# Interface swaps in an antibody Fv designed against HypA

Target, the hydrogenase maturation nickel metallochaperone HypA from Pseudomonadota: MHEAHLMKDFIHKIEQIAVQEKAKKVTSVRVWLGALTNMSSAHFMEHFMQSSVGTIAEGALVETVISTDFLDKNAQNIIIDSLEVDL

Starting Fv: VH: QVQLQESGPGLVKPSETLSVTCTVSGGRSINRKHEYGWIRQPPGKGLEWIGSISDDGSTNYNPSLKSRVTISVDTSKNQFSLKLSSVTAADTAVYYCARGPKPLRNSNGNLLGTIFDHWGQGTLVTVSS VL: DIQMTQSPSTLSASVGDSVTITCRASQSIDDNLAWYQQKPGKAPKLLIYKASYRFSGVPSRFSGSGSGTEFTLTISSLQPDDFATYYCQQYNTASATFGQGTKLEIK

Co-folded model of the target and the binder:
Amino acid sequence: MHEAHLMKDFIHKIEQIAVQEKAKKVTSVRVWLGALTNMSSAHFMEHFMQSSVGTIAEGALVETVISTDFLDKNAQNIIIDSLEVDL
Amino acid sequence: QVQLQESGPGLVKPSETLSVTCTVSGGRSINRKHEYGWIRQPPGKGLEWIGSISDDGSTNYNPSLKSRVTISVDTSKNQFSLKLSSVTAADTAVYYCARGPKPLRNSNGNLLGTIFDHWGQGTLVTVSS
Amino acid sequence: DIQMTQSPSTLSASVGDSVTITCRASQSIDDNLAWYQQKPGKAPKLLIYKASYRFSGVPSRFSGSGSGTEFTLTISSLQPDDFATYYCQQYNTASATFGQGTKLEIK
């Protein structure tokens, strides 16, 4: 439940940035995974690959950075670290 | 779209310095850093990584070539360049420039490498008298 | 230094076949492995990263697997467009090390 909400919000944020940049496609995403999300890289990648089908981010290169700081203000969130888009 | 294009002389004399420049254009980065690589391929042979440079100028070189290689970046021109000194016929190859994401560190703090998701078309450099 | 060894060096197959190419690392590289396809006169193209994830535009008949020291690229239901040379590349260290390549030829 919490995980599905985080993924939906994450993809929406990517789509919003793509619209702002007038992008045709998102080609690469680096994501920061908060320590309290309890997501492995593999788990995130599989979920992202499924959830991004039909979106502007489908097929993007995805990399994860996993935080170990349980006291971080974003420890329960997933955050866009960086994007690459094609205009 | 991101595009990479190599340029430079196609012919270099033995013992001189081979020089190739890659120009990067297109695409749009949002808070994104890259690593730029040089990879060569002798005719009929496999791929050999020469070295890479990050946006901040940090370099990593193939140990077998390190004494002869200099890679530099000029971010104001969206260019990065390869110089390979003291060339011989063995250095005849197609030279590719490529780009990937800036490397991450693993859980032990060790620097990883990168993958190359964008490549130039390659340029043949022949070392001949 | 990490050495990457591919097998076989050359592979002959027919359209519709399934083939497997193996890449072996001299030490553990976790899952930090990429696969590239190269056609004659063209630059390599990224197919697979992180051992098993297809890059944009790569057909689902390409699949990668493995971790540690042994990795495979499987191409099911070969198409004419798949006859090319394939390279693995480790990125577990700051040095990018390529395998020597596997040429996939039409029988």

The site centres on the HypA strands carrying Ser28, Arg30, Leu61 to Val65 and Asp81 to Asp86, with helical Glu21, Met45 and Met49 also taking part. CDR-H1 of the heavy chain (HC) pairs with the backbone of Leu83 and Val85, while CDR-H3 reaches Arg30, Leu61 and Glu84. The light chain (LC) covers Gly59, Leu61 and the two methionines.

Binder residues are marked HC or LC, and unmarked residues belong to HypA. Numbering is sequential along each chain. All structures and effects on binding are predictions from computer models, with nothing measured. Each mutant is compared with its parent, the best design up to that point.

## 1. HC Pro101 to Tyr and HC Leu104 to Tyr

With HC Pro101 and HC Leu104 both swapped to Tyr, predicted affinity is much lower. In the parent's CDR-H3, the proline rests against Leu61 and Glu63, and the leucine against Arg30, Glu63 and Val65. The mutant cannot be placed reliably, so its contacts are unknown. Two aromatic rings may be too bulky here.

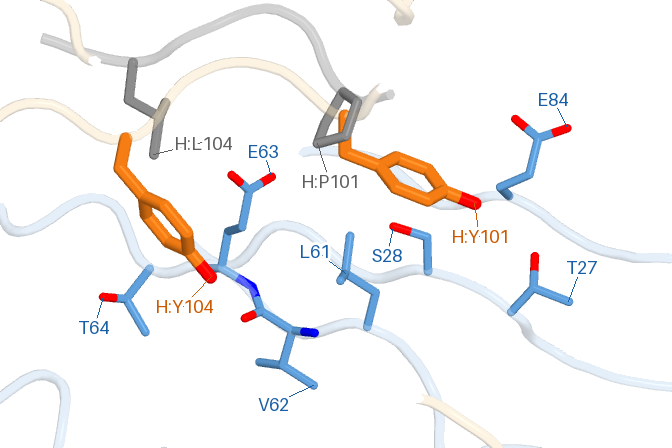
HC Pro101 to Tyr and HC Leu104 to Tyr are overlaid on the parent's pose near Leu61 and Glu63, with old side chains gray, new ones orange and target residues blue. Here and below, any dashes link polar atoms that lie close in one sampled model; the text goes by what most predictions agree on, which may be fewer bonds.

## 2. HC Leu104 to Val and LC Ser56 to Thr

Swapping HC Leu104 to Val and LC Ser56 to Thr lowers predicted affinity sharply. The shorter valine loses Glu63 and only grazes Arg30 and Val65, and HC Pro101 loses Leu61. In CDR-L2, LC Thr56 keeps the backbone hydrogen bond with Gly59, so lost CDR-H3 packing seems the likelier cause.

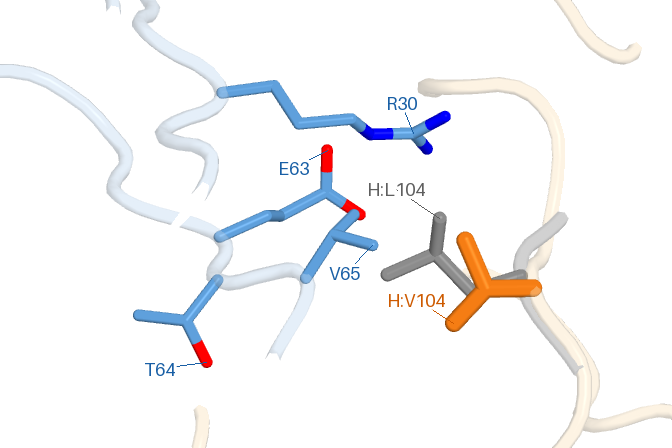
HC Leu104 to Val is shown with Arg30, Glu63 and Val65.

## 3. HC Ser29 to Trp and HC Asn31 to Gln

This mutant takes HC Ser29 to Trp and HC Asn31 to Gln, and its predicted affinity is far lower. The parent's serine hydrogen-bonds to Glu84, and its asparagine to the Asp81 backbone. Larger side chains might disturb the pairing of CDR-H1 with this strand, but the modelled complex is too uncertain to tell.

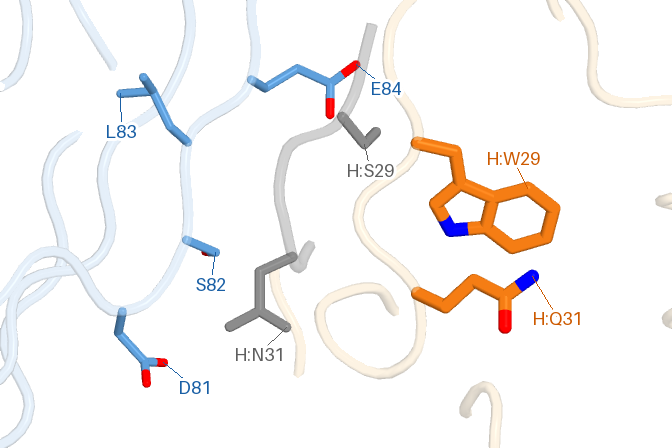
HC Ser29 to Trp and HC Asn31 to Gln appear beside the stretch from Asp81 through Glu84.

## 4. HC Leu104 to Ile and HC Asp117 to Gln

Changing HC Leu104 to Ile and HC Asp117 to Gln gives higher predicted affinity. The isoleucine retains only Arg30. At the end of CDR-H3, where the aspartate hardly reaches Leu61, glutamine lies against it and hydrogen-bonds to the Thr27 backbone. A longer, neutral side chain plausibly suits that nonpolar neighbour. Glu84 also gains a hydrogen bond from HC His118 while losing those from HC Ser29 and HC His34. Both swaps carry forward.

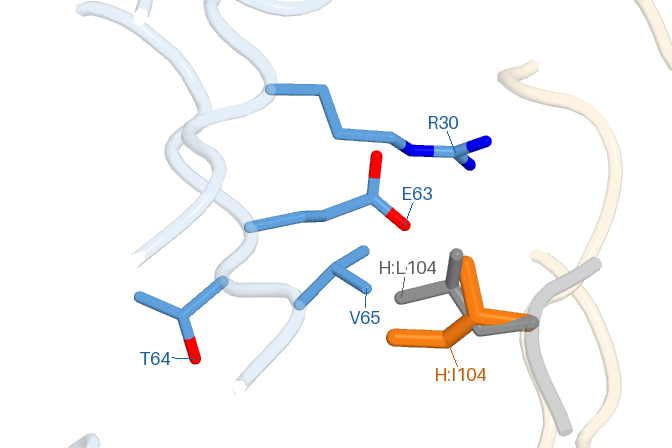
HC Leu104 to Ile is shown with Arg30, Glu63 and Val65.

## 5. HC Arg32 to Leu and LC Tyr53 to Arg

When HC Arg32 goes to Leu and LC Tyr53 to Arg, predicted affinity falls steeply. The leucine removes a positive charge near Arg30 and touches Ser82 and Leu83, but gives up the hydrogen bond and packing with Ser28. LC Arg53 still meets Met45 and Met49, though a charged group probably suits these nonpolar side chains less than a ring does. Either swap could be responsible.

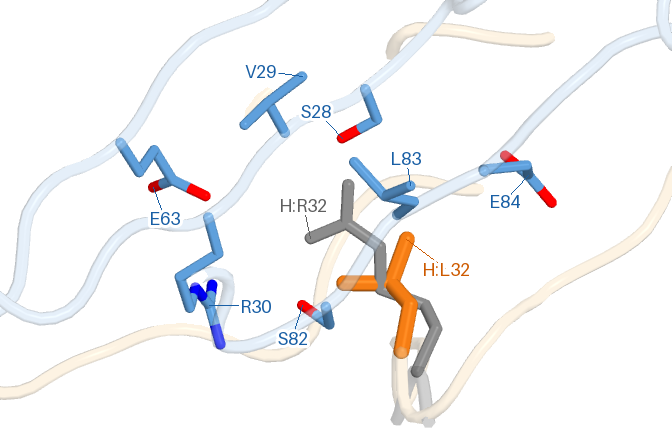
HC Arg32 to Leu is drawn among Ser28, Arg30, Ser82 and Leu83.

## 6. HC Lys102 to Thr and HC Ser107 to Glu

The CDR-H3 swaps HC Lys102 to Thr and HC Ser107 to Glu raise predicted affinity. The threonine keeps the lysine's backbone hydrogen bond to Arg30, and HC residue 107 makes no lasting target contact in either form. The contacts therefore do not explain the gain. This mutant becomes the parent.

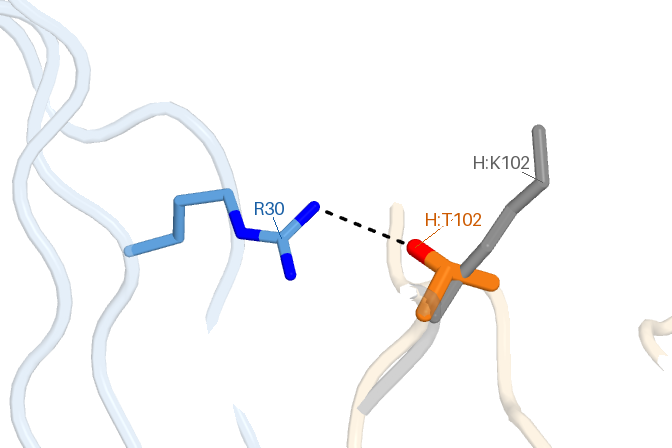
HC Lys102 to Thr appears next to Arg30.

## 7. HC Pro101 to Gly and LC Tyr49 to Arg

For HC Pro101 to Gly with LC Tyr49 to Arg, predicted affinity is much lower. In the parent, the proline contacts Glu63, while the framework tyrosine sits against Met45 and Leu61 and hydrogen-bonds to the backbone of Ala60 and Val62. No dependable arrangement emerges for the mutant. Glycine may loosen the loop, and arginine would bring charge to a nonpolar patch.

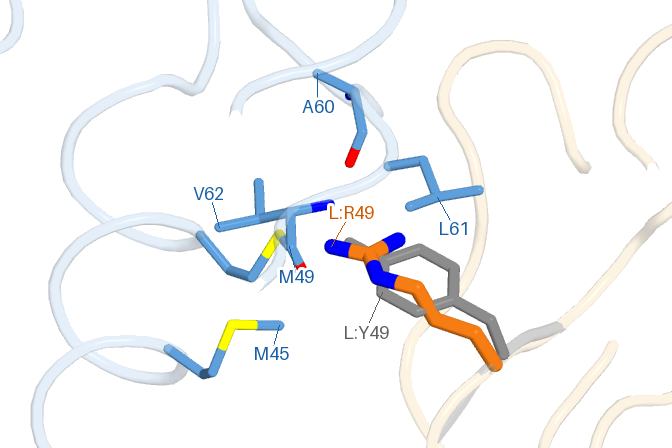
LC Tyr49 to Arg is overlaid on the parent's pose with Met45, Ala60, Leu61 and Val62.

## 8. HC Arg32 to Met and LC Phe55 to Tyr

Taking HC Arg32 to Met and LC Phe55 to Tyr yields higher predicted affinity. Methionine gives up the arginine's hydrogen bonds to Ser28 and Ser82 but fits against both residues and Leu83, and presumably relieves repulsion from Arg30. LC Tyr55 keeps Leu61 and adds Ala60. Hydrogen bonds also form from HC Gln117 to Ser28 and from HC His34 to Glu84, which loses its bond from HC His118. The two contributions cannot be separated, and both swaps join the parent.

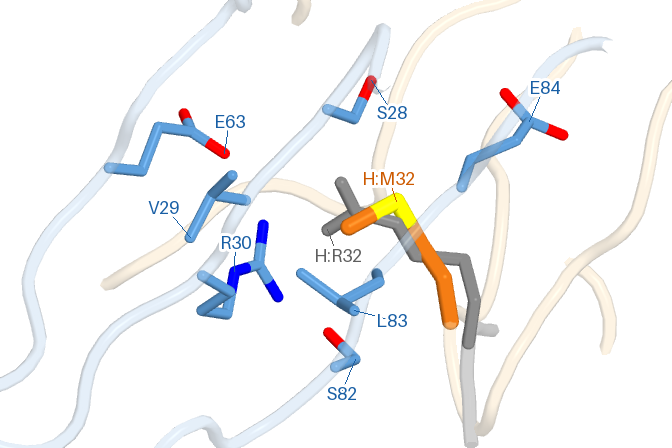
HC Arg32 to Met is drawn among Ser28, Arg30, Ser82 and Leu83.

## 9. HC Met32 to Asn and HC Thr102 to Gln

After HC Met32 to Asn and HC Thr102 to Gln, predicted affinity is lower. The short, polar asparagine keeps Ser82 but loses Ser28 and Leu83, and HC His34 no longer bonds to Glu84. The glutamine preserves the backbone bond to Arg30, which suggests that the cost lies in CDR-H1.

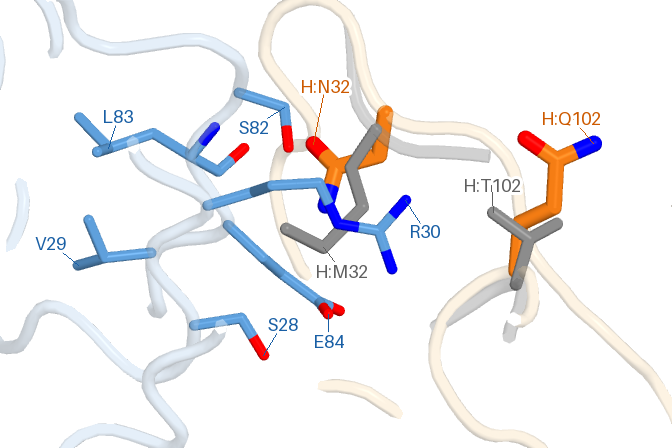
HC Met32 to Asn and HC Thr102 to Gln are shown with Ser28, Arg30, Ser82 and Leu83.

## 10. HC Ser29 to Glu and HC His34 to Tyr

Swapping HC Ser29 to Glu and HC His34 to Tyr leaves predicted affinity about the same. Like the serine, the glutamate only brushes Leu83 and Glu84. Tyrosine maintains the hydrogen bond to Glu84 and adds packing there, so it appears to do the histidine's job. The parent is retained.

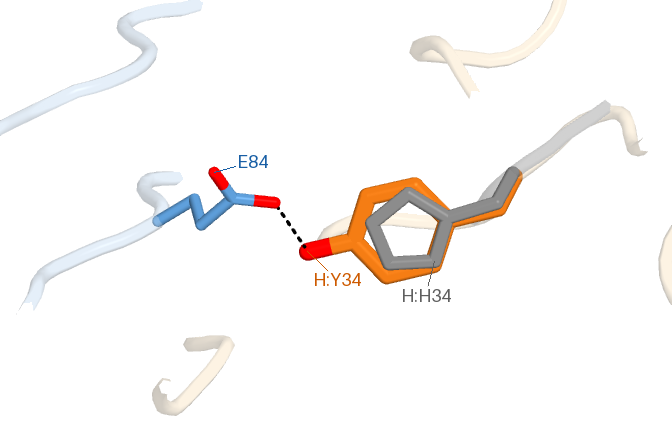
HC His34 to Tyr appears beside Glu84.

## 11. HC Gln117 to Asp and LC Tyr53 to Phe

Reverting HC Gln117 to Asp while changing LC Tyr53 to Phe lowers predicted affinity. Aspartate still touches Leu61 but loses the hydrogen bonds to Thr27 and Ser28, probably because it is shorter and lacks an amide donor. The phenylalanine keeps Met45 and trades Met49 for Glu46, which may also contribute.

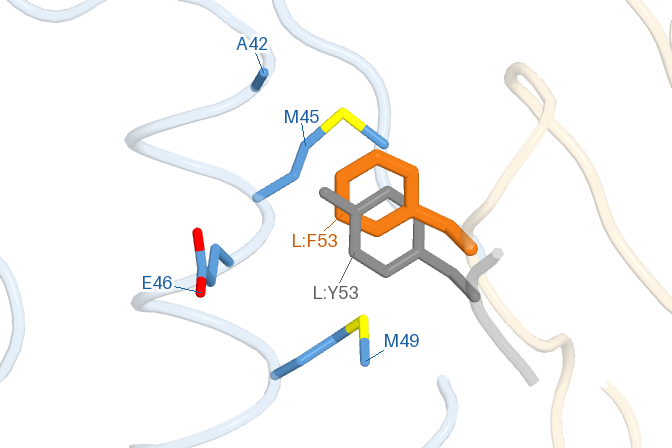
LC Tyr53 to Phe is shown with Met45, Glu46 and Met49.

## 12. HC Arg28 to Ser and HC Met32 to Ile

Together, HC Arg28 to Ser and HC Met32 to Ile bring a large drop in predicted affinity. Serine preserves the backbone pairing with Val85, but the salt bridge to Glu21 becomes a simple hydrogen bond and packing with both residues disappears. The branched isoleucine reaches only Ser82. The bonds from HC His34 to Glu84 and HC Gln117 to Ser28 also go, so several losses probably add up.

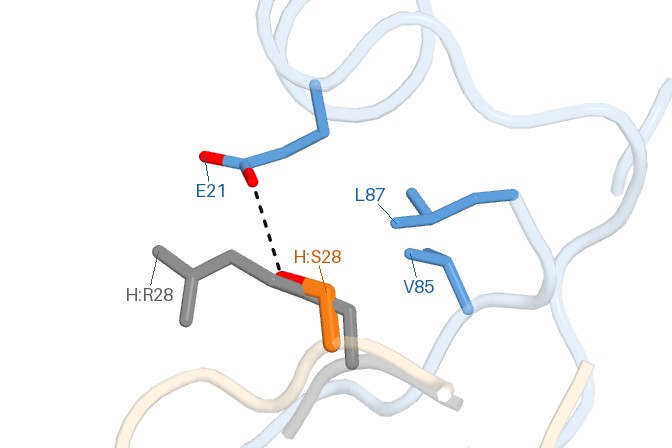
HC Arg28 to Ser is drawn with Glu21, Val85 and Leu87.

## 13. HC Ile30 to Val and LC Tyr55 to Ile

With HC Ile30 to Val and LC Tyr55 to Ile, predicted affinity is essentially unchanged. Valine keeps the backbone bond and packing with Leu83 and adds Glu21, while LC Ile55 loses Ala60 but holds Leu61. Both positions seem to tolerate a smaller nonpolar residue. Neither swap is kept.

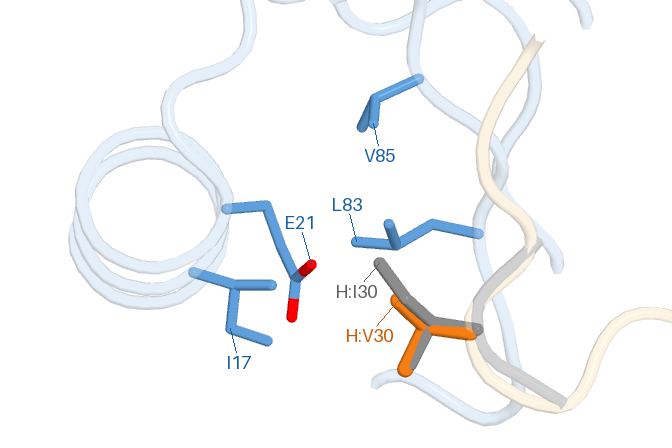
HC Ile30 to Val appears among Ile17, Glu21, Leu83 and Val85.

## 14. HC Met32 to Asn and HC Thr102 to Glu

Pairing HC Met32 to Asn with HC Thr102 to Glu gives lower predicted affinity. The asparagine now hydrogen-bonds to the Leu83 backbone, yet again loses packing with Ser28 and Leu83, and HC His34 again releases Glu84. The glutamate keeps the backbone bond to Arg30 without forming a salt bridge. The resemblance to mutant 9 implicates the asparagine, without isolating it.

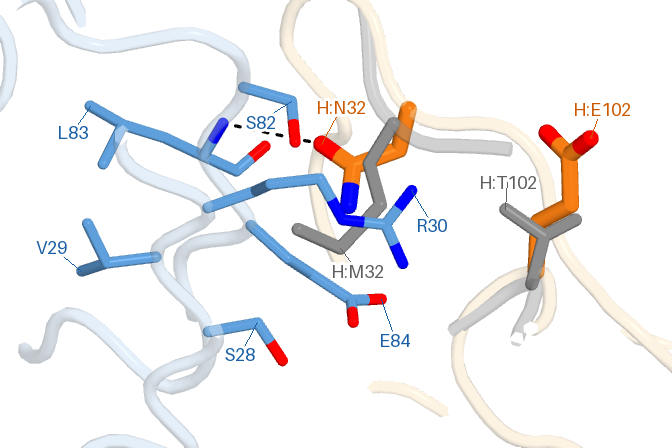
HC Met32 to Asn and HC Thr102 to Glu are shown with Ser28, Arg30, Ser82 and Leu83.

## 15. HC Met32 to Arg and HC Gln117 to Asp

Two reversions, HC Met32 to Arg and HC Gln117 to Asp, reduce predicted affinity. Arginine regains hydrogen bonds to Ser28 and Ser82 but lacks methionine's packing against Ser28 and Leu83. Aspartate again forfeits the bonds to Thr27 and Ser28, consistent with a useful role for the glutamine amide.

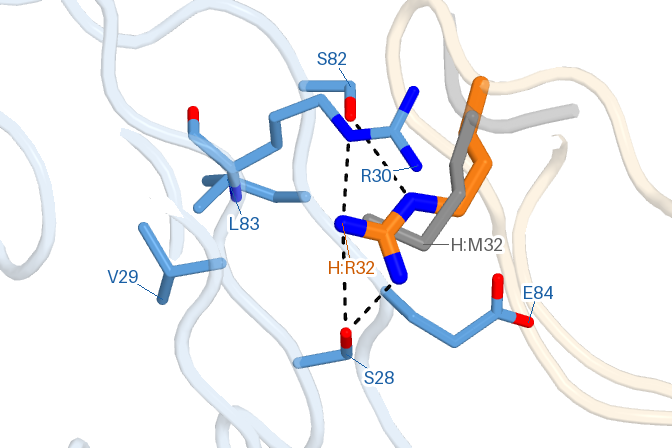
HC Met32 to Arg is drawn among Ser28, Arg30, Ser82 and Leu83.

## 16. HC Met32 to Tyr and HC His34 to Thr

When HC Met32 goes to Tyr and HC His34 to Thr, predicted affinity is lower. Tyrosine keeps methionine's partners, adds Glu84 and hydrogen-bonds to Ser28. The short threonine, however, scarcely reaches Glu84 and loses the histidine's hydrogen bond. That loss may outweigh the added contacts, or the rigid ring may itself fit less well.

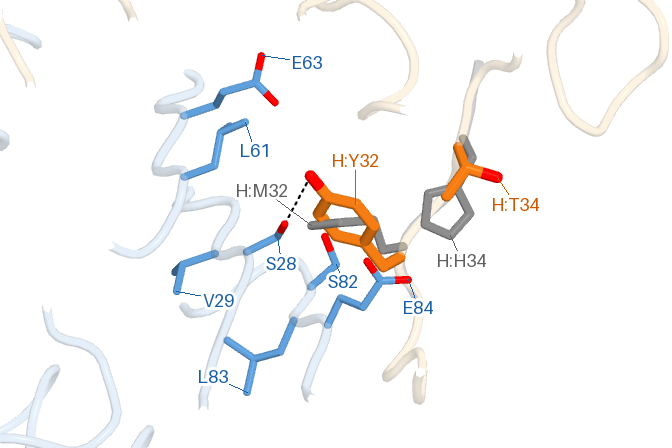
HC Met32 to Tyr and HC His34 to Thr appear with Ser28, Ser82, Leu83 and Glu84.

## The resulting design and what HypA favors

Mutant 8 is the best design overall, with much higher predicted affinity than the starting Fv. It carries HC Arg32 to Met, HC Lys102 to Thr, HC Leu104 to Ile, HC Ser107 to Glu, HC Asp117 to Gln and LC Phe55 to Tyr.

Final Fv: VH: QVQLQESGPGLVKPSETLSVTCTVSGGRSINMKHEYGWIRQPPGKGLEWIGSISDDGSTNYNPSLKSRVTISVDTSKNQFSLKLSSVTAADTAVYYCARGPTPIRNENGNLLGTIFQHWGQGTLVTVSS VL: DIQMTQSPSTLSASVGDSVTITCRASQSIDDNLAWYQQKPGKAPKLLIYKASYRYSGVPSRFSGSGSGTEFTLTISSLQPDDFATYYCQQYNTASATFGQGTKLEIK

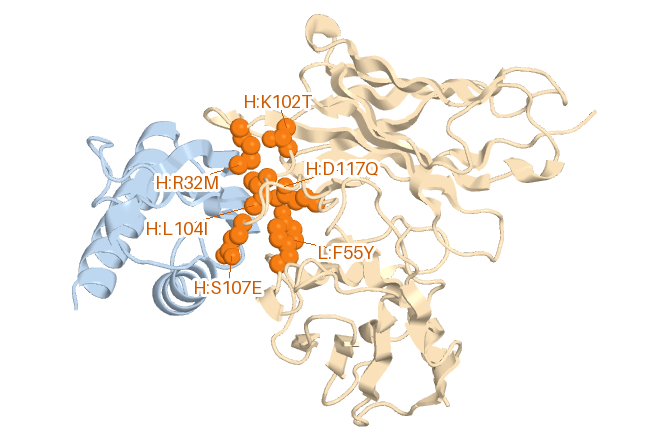
The whole final complex shows HypA in pale blue and the Fv in pale orange, with side chains that differ from the start as orange spheres.

Because all swaps come in pairs, preferences at single positions are inferences. In CDR-H1, the predictions favor backbone pairing with Leu83 and Val85, supported by the salt bridge from HC Arg28 to Glu21 and a flexible, uncharged HC Met32 spanning Ser28, Ser82 and Leu83. Glu84 is met by HC Arg99 and by a hydrogen-bonding ring, His or Tyr, at HC 34.

Around Leu61 and the methionines, the predictions favor nonpolar packing with well-placed hydrogen bonds. This comes from HC Pro101, HC Ile115, HC Gln117, LC Tyr49, LC Tyr53 and a hydrophobic residue at LC 55. Beside Arg30, Ile or Leu appears to suit HC 104.

The changes to avoid are those that accompany lower predicted affinity: arginine against the methionine patch, Tyr or Gly at HC 101, Tyr or Val at HC 104, and joint enlargement of HC 29 and HC 31. The same holds for shorter side chains that surrender contacts at HC 28, 32, 34 or 117.